Student: The target is the CP-type G domain of the small ribosomal subunit biogenesis GTPase RsgA from Saccharophagus degradans.

Target sequence: YGKLKPVAANVDQLLITIACAPEPFSGLIDRYLAVAENLHIRPVLLFNKLDLLQSDEIDSAIANKVAKLRTLYTSLGYRCIDTCAKNGDGLDELRNTLQDNTSVFVGQSGVGKSSIIKKLLPDQEIAIGALSDAIDKGRHTTTHSELFHFPFGGDCIDSPGIREF

Starting nanobody, numbered sequentially: QVQLQESGGGLVQAGGSLRLSCTTSGFTEPISASSWFRQAPGEEREFVGAINLRWGIIDYADSVKGRFTISRDNAKNTFYLQMNSLKTEDTAVYYCAKRTLRSSGSGGTFSGYWGQGTQVTVSS

Predicted starting complex, target first:
Amino acid sequence: YGKLKPVAANVDQLLITIACAPEPFSGLIDRYLAVAENLHIRPVLLFNKLDLLQSDEIDSAIANKVAKLRTLYTSLGYRCIDTCAKNGDGLDELRNTLQDNTSVFVGQSGVGKSSIIKKLLPDQEIAIGALSDAIDKGRHTTTHSELFHFPFGGDCIDSPGIREF
Amino acid sequence: QVQLQESGGGLVQAGGSLRLSCTTSGFTEPISASSWFRQAPGEEREFVGAINLRWGIIDYADSVKGRFTISRDNAKNTFYLQMNSLKTEDTAVYYCAKRTLRSSGSGGTFSGYWGQGTQVTVSS
């Protein structure tokens, strides 16, 4: 929250990324939503299907929990997008949502933020390198932020500690 | 003491209309979301529709889209559910629910509140 605050005036939306692994819980999602409200940044919930979620080995109790969370946040009037890297579901809606906006992706490590970003920037090593450089620079200063551009329009701001606060 | 009070329920013939109201008192935290739920006898409580007051997003359950409309009166801070083209399967107790946010240095905490419900009965 504190690391997002210095750049909040330049951010249009917060992409809160959720998957079955690591197991999500409403307390964490609510923390991201509360920060978005306090900083006046529009939240969007991304329910990401990882390759593990497409296997028959997914714990049905966790899958049911994620489905209930999806229903809960829809019932609270939040915009939710379901994404699936394997079949491309939701990526067009996500691109339209990101176009002409400055966005930040947040969520626990392992929910697939990097996989989603790679799908949005599939053939641009320069964009990937800029993201890596932003992470490296932020390790030396806690307030610095980097901006990179999507080929379809729109920007992403990234710095150390923003992705997983 | 937070209080949510639903009104406007009753008996109506299929194809008819009703408008439910939700009035509130005693809130000390900003209301971030308002929603309608319903529960038929022997069924689980079912989402009907919601408005996120911070972001202005309105969403409805598929079963009521095009027939039900959520609105609010800013001057009265009153939350409405307009129900048109009612069907017998819309028979249920309808609940108003609200969510508040208490801000803190690290983000905040949401709390949820429910009304006592109002009966809607749709006869064939």
């Amino acid at each position: 929250y504190g690391k997002l605050k210095p750049v909040a005036a330049n951010v249009d939306q917060l992409l809160i990324t959720i998957a079955c692994a690591p197991e999500p819980f409403s307390g964490l999602i609510d923390r991201y939503l509360a920060v978005a409200e306090n900083l006046h940044i529009r939240p969007v919930l991304l329910f990401n299907k990882l390759d593990l979620l497409q296997s028959d080995e997914i714990d049905s109790a966790i899958a049911n929990k994620v489905a209930k969370l999806r229903t809960l946040y829809t019932s609270l009037g939040y915009r939710c997008i379901d994404t699936c890297a394997k079949n491309g579901d939701g990526l067009d809606e996500l691109r339209n949502t990101l176009q002409d906006n400055t966005s930040v992706f947040v969520g626990q490590s392992g929910v697939g933020k990097s996989s989603i970003i790679k799908k949005l920037l599939p053939d641009q090593e320069i964009a990937i390198g800029a993201l890596s450089d932003a992470i490296d620079k932020g390790r030396h200063t806690t307030t610095h932020s980097e901006l990179f551009h999507f080929p379809f329009g729109g920007d992403c701001i990234d710095s150390p500690g923003i992705r997983e606060f | 003491q937070v209080q949510l009070q639903e009104s406007g329920g009753g008996l109506v013939q299929a194809g008819g209309s009703l408008r439910l109201s939700c009035t509130t008192s005693g809130f000390t935290e900003p209301i971030s979301a308002s929603s309608w739920f319903r529960q038929a006898p022997g069924e689980e409580r079912e989402f009907v529709g919601a408005i996120n007051l911070r972001w202005g997003i309105i969403d409805y359950a598929d079963s009521v889209k095009g027939r039900f409309t959520i609105s609010r009166d800013n001057a009265k801070n009153t939350f409405y559910l307009q129900m048109n083209s009612l069907k017998t399967e819309d028979t249920a107790v309808y609940y108003c629910a609200k969510r508040t946010l208490r801000s803190s240095g690290s983000g905040g905490t949401f709390s949820g509140y429910w009304g006592q419900g109002t009966q809607v009965t749709v006869s064939s």

Tutor: Every structure and outcome here is a model's prediction, not a measurement.

Student: True or false: the R99H variant would outperform the starting nanobody in binding the target.

Tutor: False, it is predicted to underperform. Binder R99, in CDR3, forms a salt bridge with target D30 and rests against target L76. Histidine is shorter and mostly uncharged, so it probably cannot keep that bridge, though the variant has no reliable pose. The start remains the current lead.

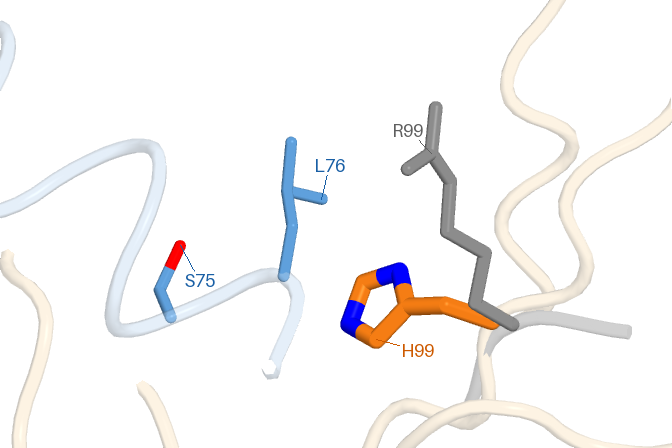
R99H near target S75 and L76, with the old binder overlaid on the new pose: old side chain gray, new one orange, target residues blue. Only one of the repeated predictions is pictured each time, with dashes for its possible hydrogen bonds; a bond that most other predictions lack is treated as absent in the text.

Student: Compare the L101M variant with the current lead: which binds more tightly?

Tutor: Probably the lead, by prediction. Binder L101, in CDR3, lies against A34 and E37 on a target helix. Flexible methionine may fit there less snugly, but its placement is uncertain.

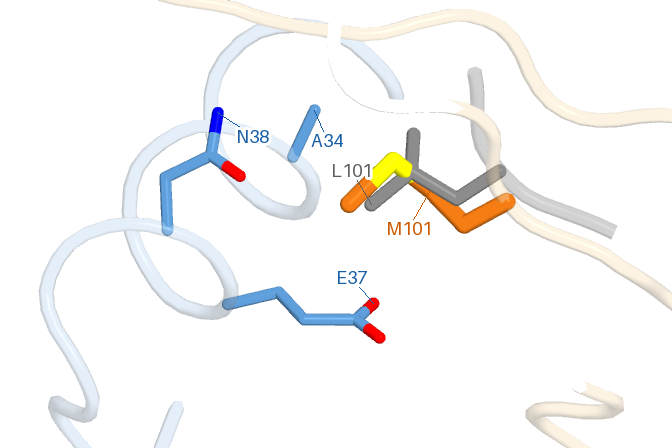
L101M with target A34, E37 and N38.

Student: How does predicted affinity change with A33V+I57K+F110K?

Tutor: Predicted affinity falls. In the lead, binder A33 in CDR1 touches target L76, binder I57 in CDR2 grazes target G77 and R79, and binder F110 in CDR3 covers target D30, L33 and A34. Trading that ring for a charge could cost nonpolar contact, but without a dependable pose or separate tests, no single swap takes the blame.

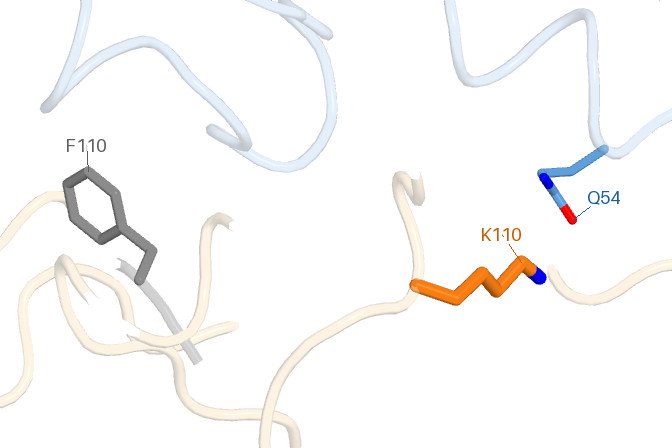
F110K with target Q54, the old binder overlaid on the new pose.

Student: Is S106G+G108L harmful or helpful to the complex?

Tutor: Harmful, in the model. Both CDR3 positions make only faint contact in the lead, S106 with target Y1 and V35, and G108 with target A34. The variant cannot be placed reliably, and the contacts don't explain the loss.

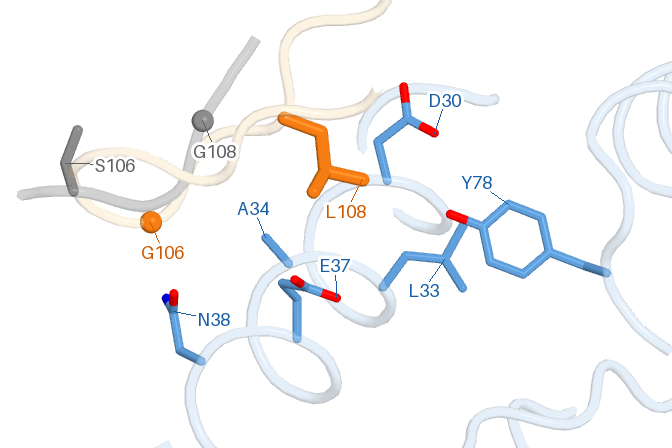
S106G+G108L in overlay, with target D30, L33, A34 and E37.

Student: Rate I57H+R99W: helps, hurts, or neutral?

Tutor: It hurts predicted binding. Binder I57 has little contact to lose, whereas tryptophan cannot replace binder R99's salt bridge to target D30. That makes R99W the likelier culprit, although the swaps come together and the new geometry is uncertain.

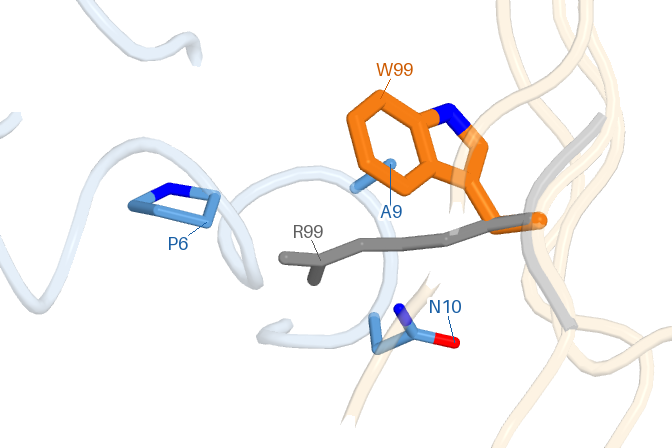
R99W in overlay, with target P6, A9 and N10.

Student: True or false: N52L+I57D would outperform the current lead.

Tutor: False, it is expected to underperform. Binder N52, in CDR2, hydrogen-bonds to the backbone of target L76 and nestles against target G77 and Y78. Leucine's side chain cannot make that bond, and aspartate at binder position 57 may be costly to pull out of water. No trustworthy pose confirms either idea.

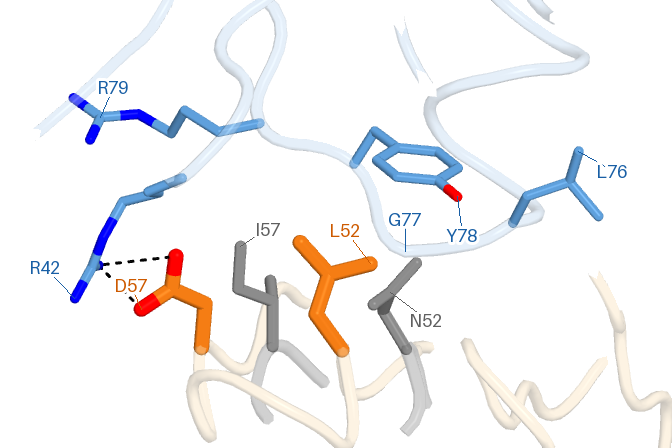
N52L+I57D with target R42, L76, G77, Y78 and R79.

Student: Which binds more tightly, R99W+L101R+G107I or the current lead?

Tutor: The prediction leans toward the lead, with some doubt. The swaps remove the charge that pairs with target D30, change the side chain facing target A34 and E37, and replace a glycine whose backbone hydrogen-bonds to target N38. Where the new residues settle is unclear.

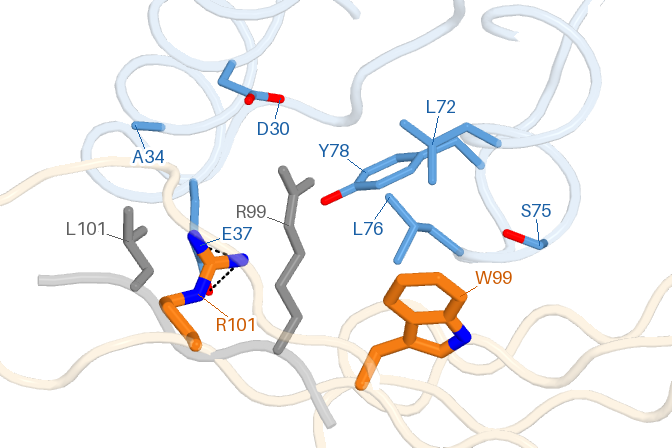
R99W+L101R with target D30, A34, E37 and L76.

Student: What happens to predicted affinity with R99W+L101Y+S106G?

Tutor: It falls, and no convincing pose emerges. The salt bridge to target D30 again loses its arginine. Each variant replacing binder R99 has fared worse or probably worse, suggesting that arginine suits the site, although only R99H tests it alone.

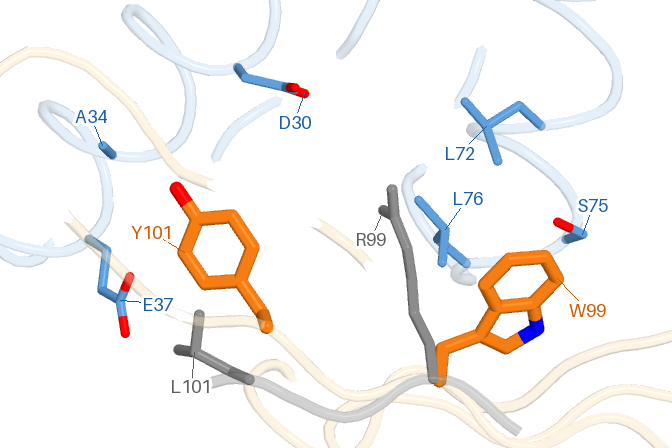
R99W+L101Y in overlay, with target D30, A34, E37 and L76.

Student: Is S104F+G105W+G108W harmful or helpful?

Tutor: It is predicted to be harmful. These small CDR3 residues only brush target N38, Y1 and A34, respectively. Three bulky rings might crowd the interface or reshape the loop, but the modelled arrangement is too uncertain to tell.

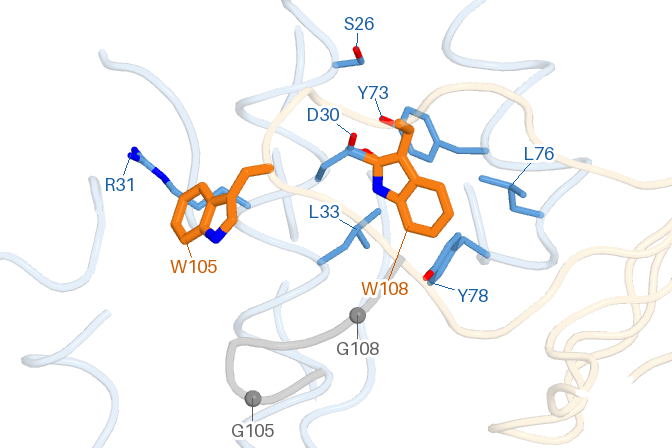
G105W+G108W in overlay, with target D30, R31, L33 and Y73.

Student: Does S106G alone help, hurt, or make no difference?

Tutor: It hurts computed binding, so the start is still the current lead. Binder S106's marginal contacts with target Y1 and V35 don't explain this. Glycine may loosen the loop, though there is no firm pose to check.

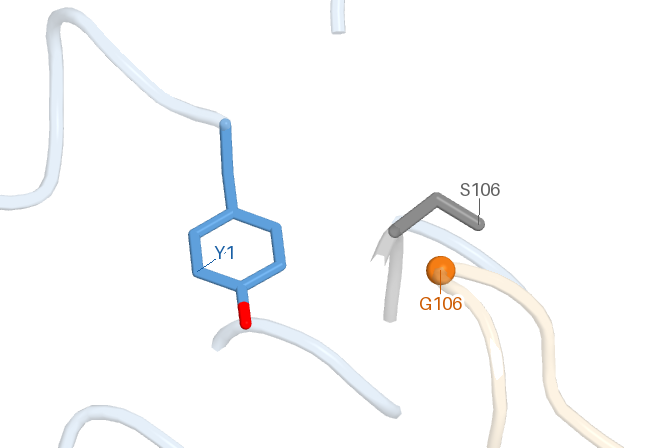
S106G with target Y1.

Student: True or false: I57H+L101R+G107I would outperform the current lead.

Tutor: True, it is predicted to bind far better, and it becomes the current lead. Binder H57 lies against the target's G77, Y78 and R79 loop, which isoleucine only skimmed. Binder R101 keeps the contact with target A34 and adds a salt bridge to target E37, as suits a long chain with a positive tip. Binder I107 meets target Y73, while glycine's backbone bond to target N38 is gone.

The pose also shifts: binder F110 leaves target D30 and L33 for L76, and binder R99 loses its bridge to target D30. No swap earns the credit alone. All three appeared earlier alongside R99W, which may have masked their value.

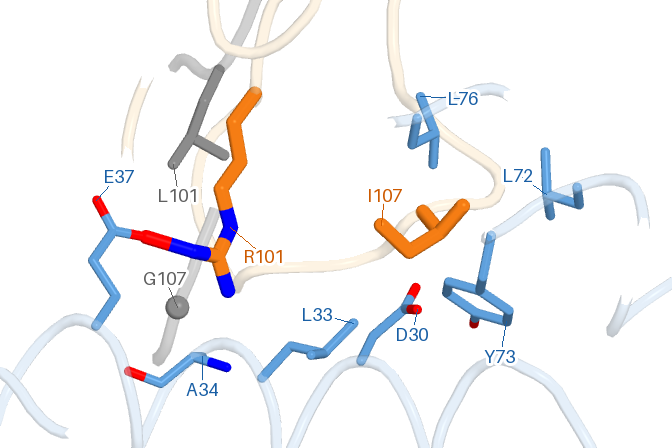
L101R+G107I in overlay, with target A34, E37 and Y73.

Student: Compare S35H+R101L with this lead: which binds more tightly?

Tutor: The lead does, by a large predicted margin. Binder S35, in CDR1, hydrogen-bonds to the backbone of target S75, where histidine may be too bulky. Restoring leucine at binder position 101 removes the charge paired with target E37. Either could matter, and the variant's pose is unresolved.

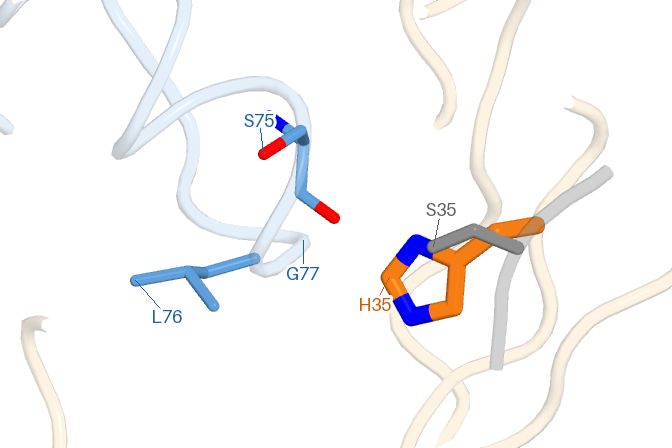
S35H with target S75, L76 and G77.

Student: Describe the change in predicted affinity from S32Y+G108L.

Tutor: Predicted affinity rises, and both swaps join the current lead. Binder S32, in CDR1, had no consistent contact, but tyrosine reaches far enough to hydrogen-bond with target E37 and Y78 and lean against the latter. Binder G108 hardly reached target D30, whereas leucine covers target L33, A34 and E37, a plausible match for that partly greasy helix face.

These gains apparently outweigh losing binder S35's bond to target S75 and binder H57's contact with target G77. G108L fared worse with S106G earlier, but both its partner and the lead differ here, so its own share is unknown.

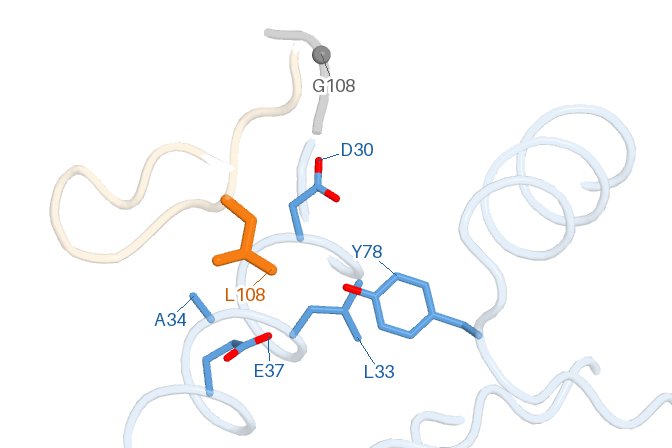
G108L in overlay, with target D30, L33, A34, E37 and Y78.

Student: Is S106Y harmful or helpful?

Tutor: Neither; it is predicted to be roughly neutral, so the lead stays. Binder S106 now skims target D30, R31 and A34, while tyrosine settles against target Y1, R31 and V35, and binder L108 gains contact with target D30. However, binder F47 loses contact with target S75, and binder R54 loses its packing and salt bridge with target E37. Gains and losses seem to cancel.

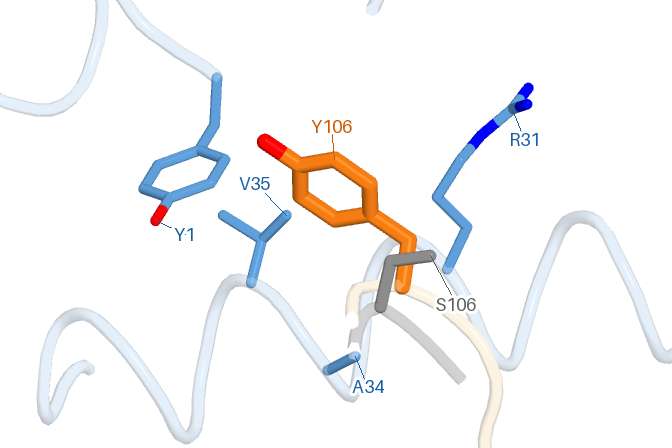
S106Y with target Y1, R31, A34 and V35.

Student: Rate S106G on the current lead: helps, hurts, or neutral?

Tutor: It helps slightly in the prediction and is carried forward. Binder G106 only grazes target R31 and A34, and binder R54 again loses its interactions with target E37, so contacts don't explain the gain. The same swap hurt the starting nanobody; perhaps glycine's flexibility suits the altered loop.

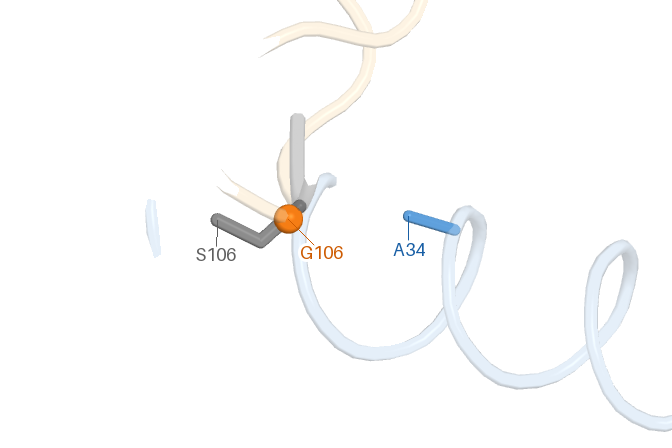
S106G with target A34.

Student: Which design ranks best overall?

Tutor: The one carrying S32Y+I57H+L101R+S106G+G107I+G108L. It is predicted to bind far better than the start, with a confidently modelled interface.

Its sequence: QVQLQESGGGLVQAGGSLRLSCTTSGFTEPIYASSWFRQAPGEEREFVGAINLRWGHIDYADSVKGRFTISRDNAKNTFYLQMNSLKTEDTAVYYCAKRTRRSSGGILTFSGYWGQGTQVTVSS

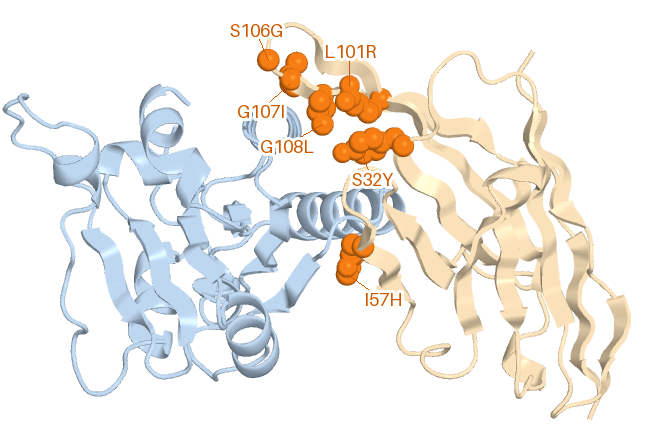
The whole final complex, target pale blue and binder pale orange, with side chains that differ from the start as orange spheres.

Student: What does this target want from a binder?

Tutor: The predictions favor covering two neighboring patches. On the helix spanning target D30 to E37, they favor polar partners for E37: a positive charge from binder R101 and a hydrogen bond from binder Y32. Aliphatic side chains cover the adjoining surface, with binder I107 now against target G27 and D30, and binder L108 against target L33, A34 and E37. That leucine also forms a backbone-to-backbone hydrogen bond with target D30.

Around target S75 and L76, the favored design supplies small or aromatic nonpolar side chains: binder A33, F37, F47, A50 and F110. Binder N52 hydrogen-bonds to target L76's backbone, and binder R99 to target S75. Rings serve nearby, with binder H57 against target Y78 and R79, and binder W55 spanning target A36, E37, H40 through P43, and Y78. Binder R54 adds a hydrogen bond to target H40.

On the binder, the predictions disfavor replacing R99, and also combinations that put lysine at 110, remove the polar groups at 52 or 101, or load 104, 105 and 108 with large rings. Position 106 depends on context: tyrosine's extra contact brings no net gain, and glycine is slightly favored only in the remodelled binder.